User: A methionine at the very start of the target chain sits in the site I want to understand. The target sequence comes from the preprotein translocase subunit SecA of Bacillaceae, and the binder is an 86-residue minibinder.

Target: MIVVHYIEKNVELLNQLLKNVPNEGDVIHIKGRKGTVLNVNPVNDKHVNVIVELEVIKKVQILAKDDKKRRR

Starting binder: SSEEEIIDRIIREKVEEFERTGSTSALLEAIAEVFERNPEALAYLLRYLRENSPKAARIVRENPEDWAAESELAEALRAVIEILLR

The two are predicted to dock like this:
Amino acid sequence: MIVVHYIEKNVELLNQLLKNVPNEGDVIHIKGRKGTVLNVNPVNDKHVNVIVELEVIKKVQILAKDDKKRRR
Amino acid sequence: SSEEEIIDRIIREKVEEFERTGSTSALLEAIAEVFERNPEALAYLLRYLRENSPKAARIVRENPEDWAAESELAEALRAVIEILLR
């Protein structure tokens, strides 16, 4: 197994033990958050840095407009 | 030296590294090395954490599914955590 270091914006989020290292473009889930693998950088035979971009948790529907825009 | 002596040394060195640096990767290396050599020795590792590094024991106990993504490892750890770290 390999220690995978998940990194977002130069901050290490967590480490995982995985049998197979993710590939660039893969969709992953970290603590219930969905993310995409941006880069895979091997460090040595036991450690890999995986750069990710996690989805914005609050998909505040900024366009979830009040359907009563023509308010009264 | 025997496999037990090798496992014991790995555990001591990685836990000491964790205590010195705070790096969870050292704990994960220990878990991986022990599991790959002798899965039954996971109980010895977790007992060692409980007795010698309560901080590491908490890290392993809390949300093991977050870092132990492989099903075989997760299953083995969950059983031992339930018995030793509850």

How do they meet?

Reply: Every structure and outcome here is predicted, and none rests on measurement. That methionine, Met1, and the target's Leu17 form a hydrophobic patch. The binder covers it with Leu28, Ile31, Ala32 and Phe35 from helix 2, Trp67 from a loop, and Leu73 from helix 5. Around the patch, acidic binder residues meet the target's Lys19, Lys31, Lys46 and His47.

User: Taking the starting design as the current lead, does Ala69→Phe/Glu72→Asp push predicted affinity up or down?

Reply: Down. The binder's Ala69, in the loop, grazes target residues Gln16, Leu17 and Leu18, while Glu72 in helix 5 just reaches the target's Lys19. The variant cannot be placed reliably, and this step does not separate the two substitutions.

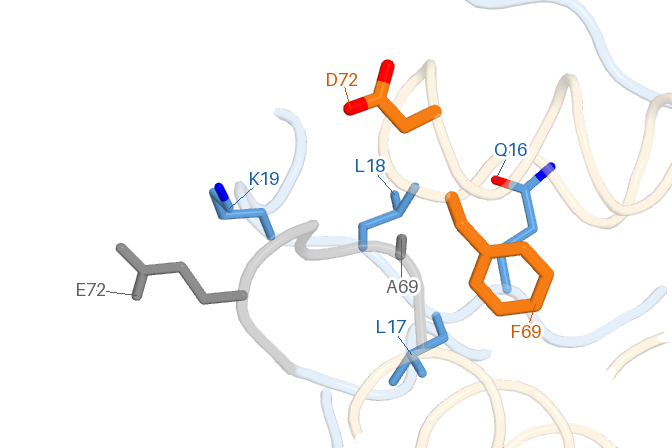
Ala69→Phe/Glu72→Asp beside Gln16, Leu17, Leu18 and Lys19, with old side chains gray, new ones orange and target residues blue. Here and below, any dashes link polar atoms that lie close in one sampled model; only those that persist from model to model count as bonds in the text.

User: Is Ser25→Lys expected to lose or gain affinity?

Reply: It is expected to lose affinity. Ser25, in helix 2, lies lightly against the target's Val3, His5, Asn15 and His47. No dependable binding geometry emerges with lysine, perhaps because the space is too tight for it.

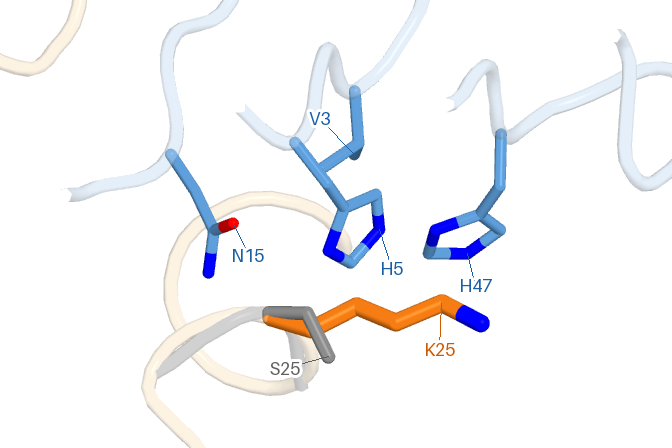
Ser25→Lys overlaid on the earlier pose, with target Val3, His5, Asn15 and His47.

User: Identify the impact of Phe35→Val/Ala68→Asp on modelled binding strength.

Reply: Modelled binding strength decreases. Phe35 rests against the target's Met1, and the loop's Ala68 brushes target Leu17. The variant's placement is uncertain. Less cover for the methionine or a charge near the leucine could each be responsible.

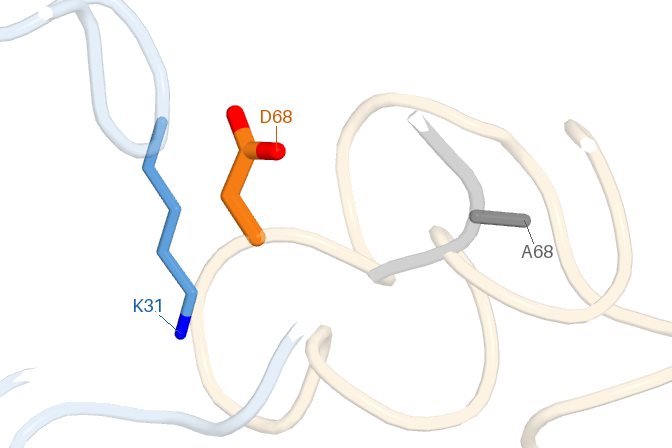
Ala68→Asp overlaid on the earlier pose, with target Lys31.

User: Is Trp67→Gln predicted to bind less well than the current lead?

Reply: Yes, less well. Trp67 holds the target's Leu17 through both packing and a hydrogen bond between their backbones. Glutamine could in principle keep that bond, yet it yields no trustworthy complex, suggesting that the large ring matters.

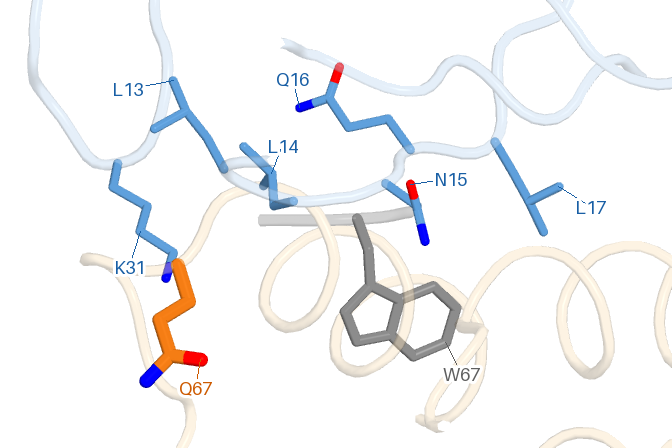
Trp67→Gln overlaid on the earlier pose, with target Leu13 through Leu17 and Lys31.

User: With Glu36→Asp, is computed binding tightened or loosened?

Reply: Tightened, by the look of the prediction, and this becomes the current lead. Both acids hydrogen-bond from helix 2 to the backbone of the target's Met1, and the binder's Glu29 now also leans on target Lys46. The shorter side chain may make the same bond with less flexibility to give up.

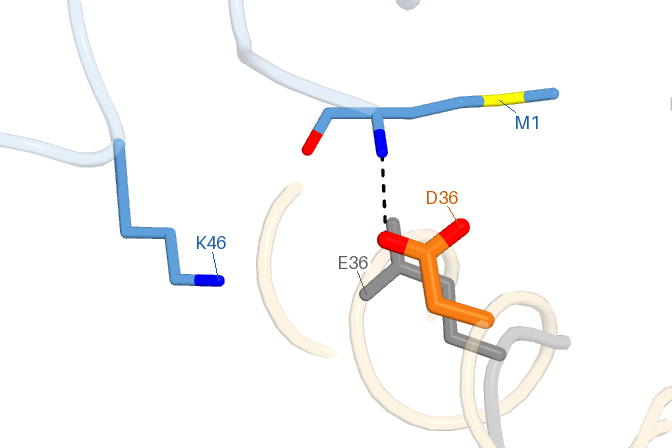
Glu36→Asp with target Met1 and Lys46.

User: Is predicted binding enhanced by Ser25→Tyr/Asp36→Val?

Reply: No, greatly diminished. Valine cannot make Asp36's side-chain hydrogen bond to the target's Met1, and tyrosine puts a large ring where serine only skims target Val3, His5, Asn15 and His47. No reliable arrangement is found, and either substitution could be the cause.

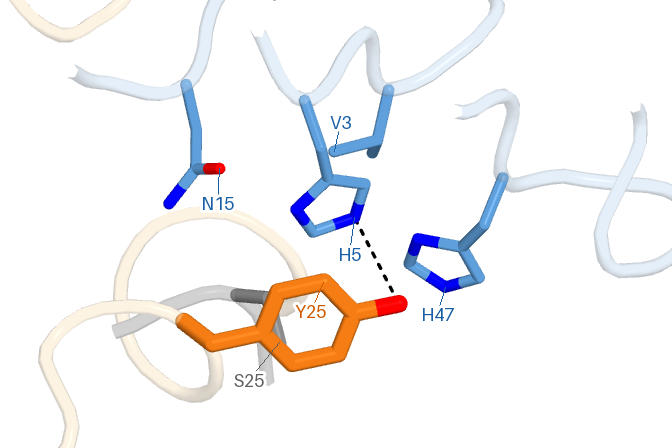
Ser25→Tyr with target Val3, His5, Asn15 and His47.

User: Does Asp36→Leu alone move computed affinity up or down?

Reply: Far down. Leucine might seem a natural neighbour for the target's Met1, but aspartate bonds to that residue's backbone, which a hydrocarbon side chain cannot do. That loss probably explains why the binder has no well-defined position.

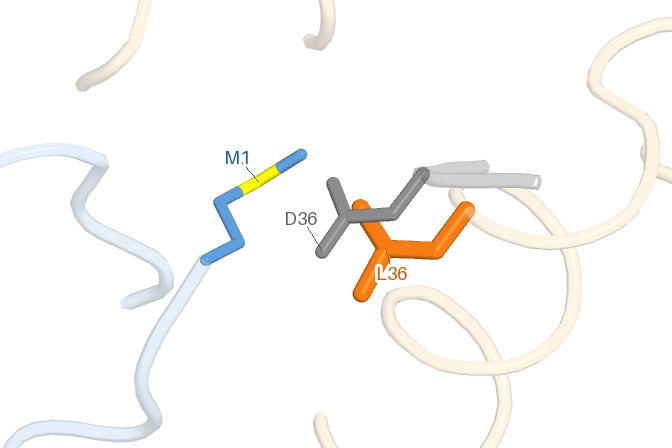
Asp36→Leu with target Met1.

User: Does Trp67→Ser lose or gain predicted affinity relative to the current lead?

Reply: It loses a great deal. Serine offers almost nothing to replace tryptophan's surface against the target's Leu17, and the complex becomes uncertain. As with glutamine, the likely lesson is that the backbone pairing needs hydrophobic support.

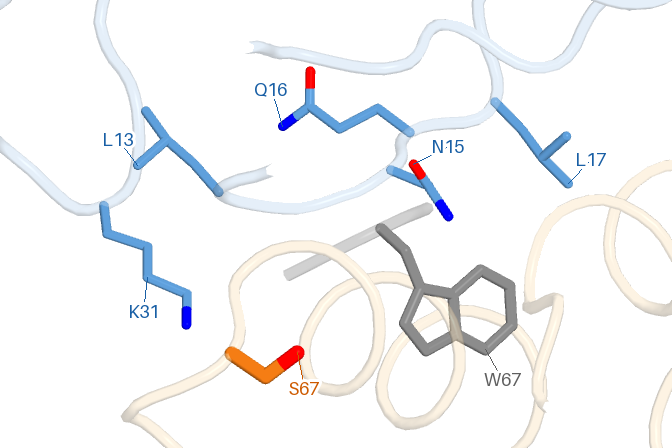
Trp67→Ser overlaid on the earlier pose, with target Leu13, Asn15, Gln16, Leu17 and Lys31.

User: What does Glu33→Leu do to modelled binding strength?

Reply: It is essentially unaffected, so the current lead stays. Glu33, in helix 2, forms a salt bridge with the target's Lys46. Leucine lies against that lysine instead, while the binder's Asp36 takes up a salt bridge to it and adds packing with target Met1. These gains may offset the loss.

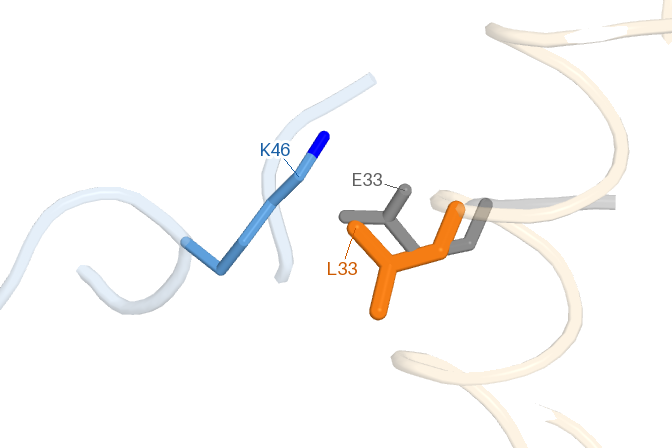
Glu33→Leu with target Lys46.

User: Is Asp36→Ala expected to bind less well than the current lead?

Reply: Yes, far less well. Alanine removes the group that bonds to the backbone of the target's Met1, and no convincing complex results. Since small alanine and larger leucine both fare badly, the missing carboxylate is a likelier cause than size.

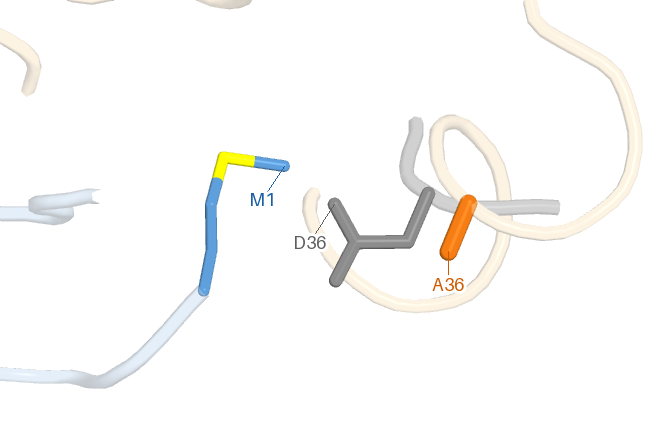
Asp36→Ala with target Met1.

User: Does Leu73→Tyr tighten or loosen binding in the model?

Reply: It appears to loosen it sharply. Leu73 reaches from helix 5 to both Met1 and Leu17 of the target. The tyrosine variant has no dependable placement, possibly because a rigid ring with a hydroxyl fits this hydrophobic space poorly.

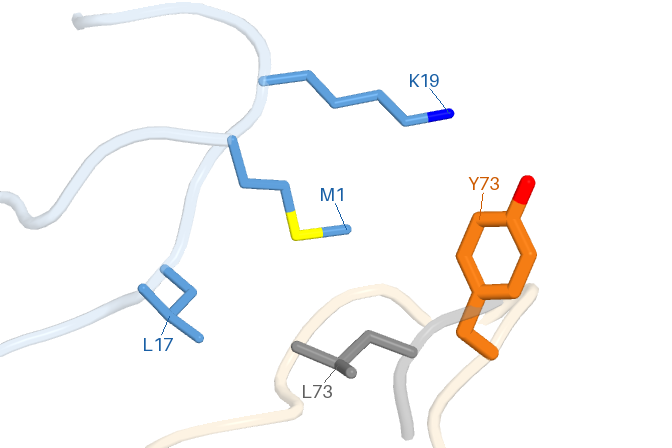
Leu73→Tyr overlaid on the earlier pose, with target Met1, Leu17 and Lys19.

User: Does Leu28→Phe enhance predicted binding?

Reply: No, it is essentially unaltered, and leucine is kept. In the current lead, Leu28 sits against the target's Val3, Asn15 and Leu17. Phenylalanine retains Val3 and Asn15 but gives up Leu17, so this position seems to allow some variety in hydrophobic shape.

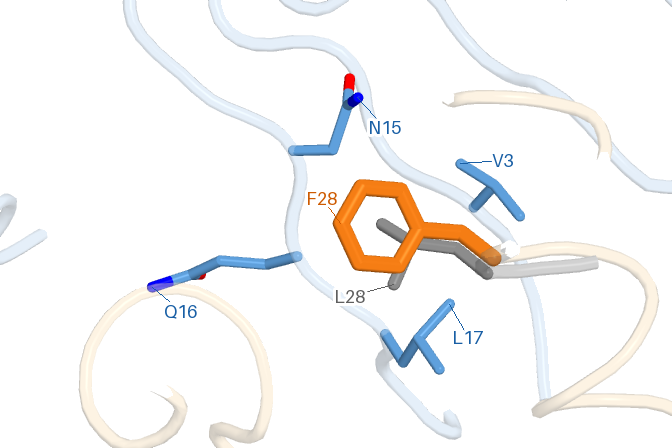
Leu28→Phe with target Val3, Asn15, Gln16 and Leu17.

User: Does Ser25→His/Ala69→Met send expected affinity up or down?

Reply: Steeply down. Ser25 lightly touches the target's Val3, His5, Asn15 and His47, and Ala69 in the current lead nestles against target Leu18. Both substitutions add bulk, so crowding is plausible, but the variant's geometry is too uncertain to say where.

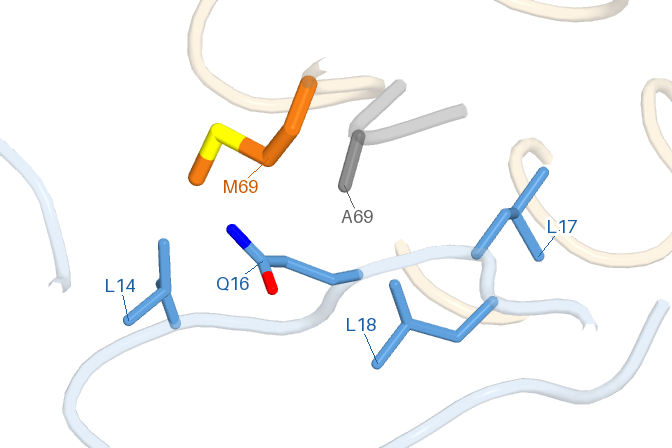
Ala69→Met overlaid on the earlier pose, with target Leu14, Gln16, Leu17 and Leu18.

User: Does Ala32→Gly lose or gain computed affinity?

Reply: It gains a great deal and becomes the current lead, with Asp36 carried along. Ala32 presses on the target's Met1 and Leu17, whereas glycine hardly reaches them, and the binder's Asp36 now packs against Met1. Glycine usually destabilizes a helix, but removing the methyl group may let this one settle better over the patch. The contacts alone do not explain so large a gain.

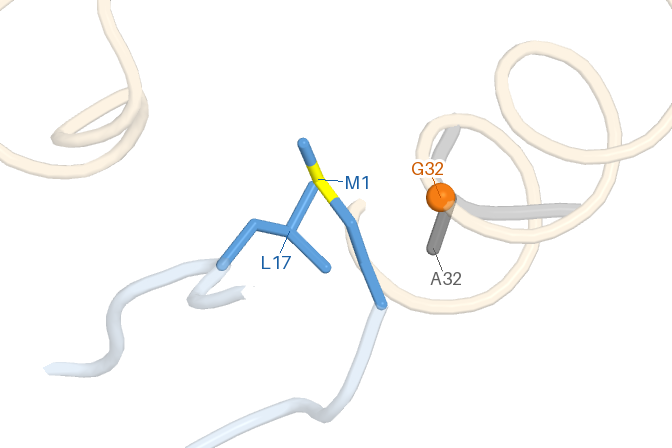
Ala32→Gly with target Met1 and Leu17.

User: How does Ala69→Phe by itself affect predicted binding strength?

Reply: Predicted strength decreases greatly. Alanine only grazes the target's Gln16, Leu17 and Leu18. Phenylalanine makes fuller contact with Gln16 and Leu18, but the binder's Asp66 loses its backbone hydrogen bond to Gln16. The ring may be prying the loop away from the target strand.

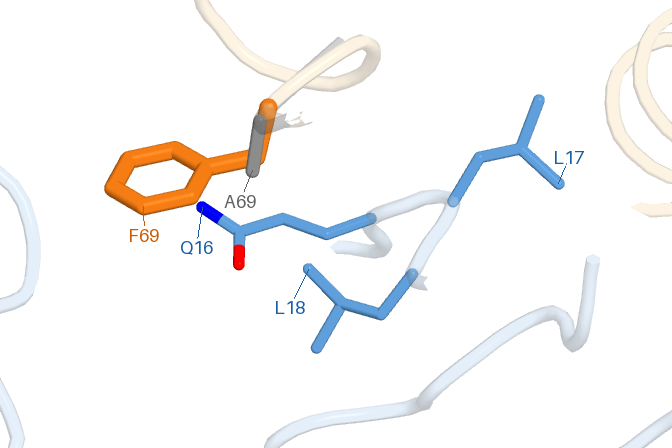
Ala69→Phe with target Gln16, Leu17 and Leu18.

User: Does Ser25→Asn bind less well than the current lead in the model?

Reply: Yes, much less well. Where serine makes only glancing contact, asparagine hydrogen-bonds to the target's Asn15 and lies against its His47. The binder's Ala69 also gains packing with target Leu18. These added contacts do not account for the loss, though burying an amide may cost more than it returns.

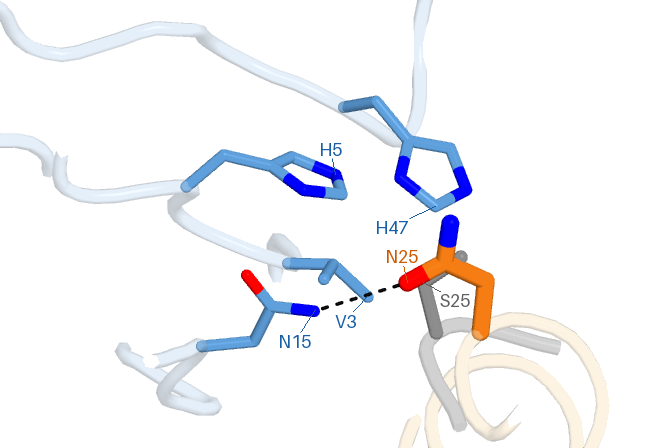
Ser25→Asn with target Val3, His5, Asn15 and His47.

User: With Glu72→Asp/Arg86→Gln, is predicted binding tightened or loosened?

Reply: Tightened, it seems, and both substitutions join the current lead. Glu72 has a salt bridge to the target's Lys19 at this stage, which aspartate preserves with a shorter reach. Position 86, at the binder's end, has no lasting target contact as either residue. The contacts reveal no clear cause, and neither substitution can be credited alone.

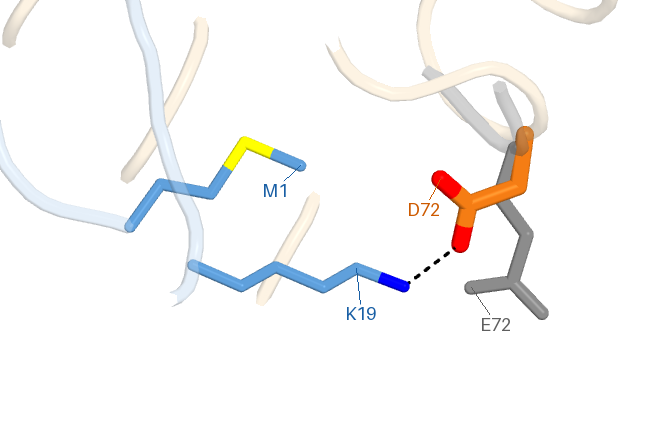
Glu72→Asp with target Met1 and Lys19.

User: On this new background, does Ser25→Asn enhance computed binding?

Reply: No, it is greatly diminished, so serine stays. Asparagine again replaces serine's light touch with a hydrogen bond to the target's Asn15 and packing against its His47. Here the binder's Glu29 also loses its packing with target Lys46. That loss is absent from the earlier asparagine step, so a poor fit at position 25 is the likelier common cause.

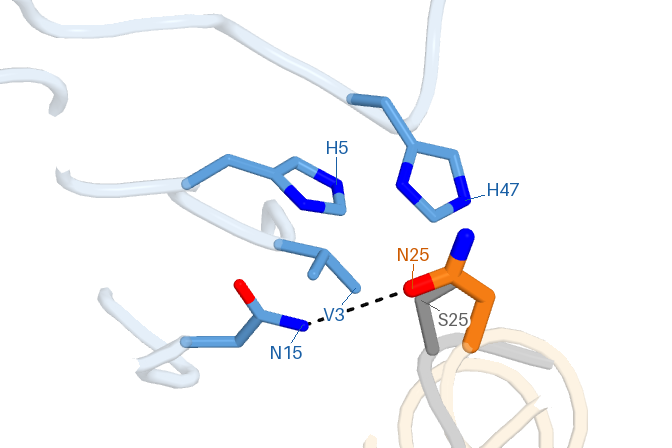
Ser25→Asn with target Val3, His5, Asn15 and His47.

User: Which design comes out best overall?

Reply: The one carrying Ala32→Gly/Glu36→Asp/Glu72→Asp/Arg86→Gln. It is predicted to bind far better than the starting design, and its interface is modelled with confidence.

Final binder: SSEEEIIDRIIREKVEEFERTGSTSALLEAIGEVFDRNPEALAYLLRYLRENSPKAARIVRENPEDWAAESDLAEALRAVIEILLQ

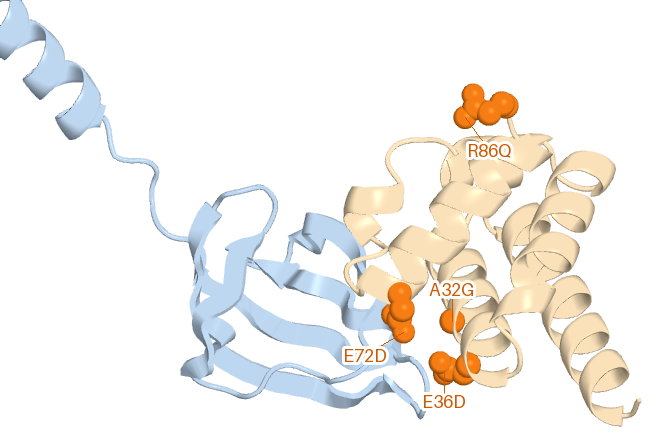
The whole final complex, with the target pale blue, the binder pale orange and side chains that differ from the start as orange spheres.

User: What does this target want from a binder?

Reply: The predictions favor a close hydrophobic cover over the target's Met1 and Leu17, supplied by the binder's Leu28, Ile31, Phe35, Trp67 and Leu73. Position 28 accepts phenylalanine too, while position 32 does much better as glycine than alanine. Polar bonds flank this cover: an acid at binder position 36, preferably aspartate, engages the backbone of Met1, and the backbones of binder Asp66 and Trp67 bond to target Gln16 and Leu17.

At the rim, the binder's Glu29 and Glu33 face target Lys46, with Glu29 also bonding to His47. Its Asp66 faces target Lys31, and its Glu70 and Asp72 face target Lys19. Acids suit these basic neighbours, although Glu33 can give way to leucine at no apparent cost.

The predictions argue against nonpolar residues at binder position 36, smaller polar replacements for Trp67, and tyrosine at 73. They also favor keeping Ser25 and Ala69 small, since every variant that enlarges either fares worse, even when it adds contacts.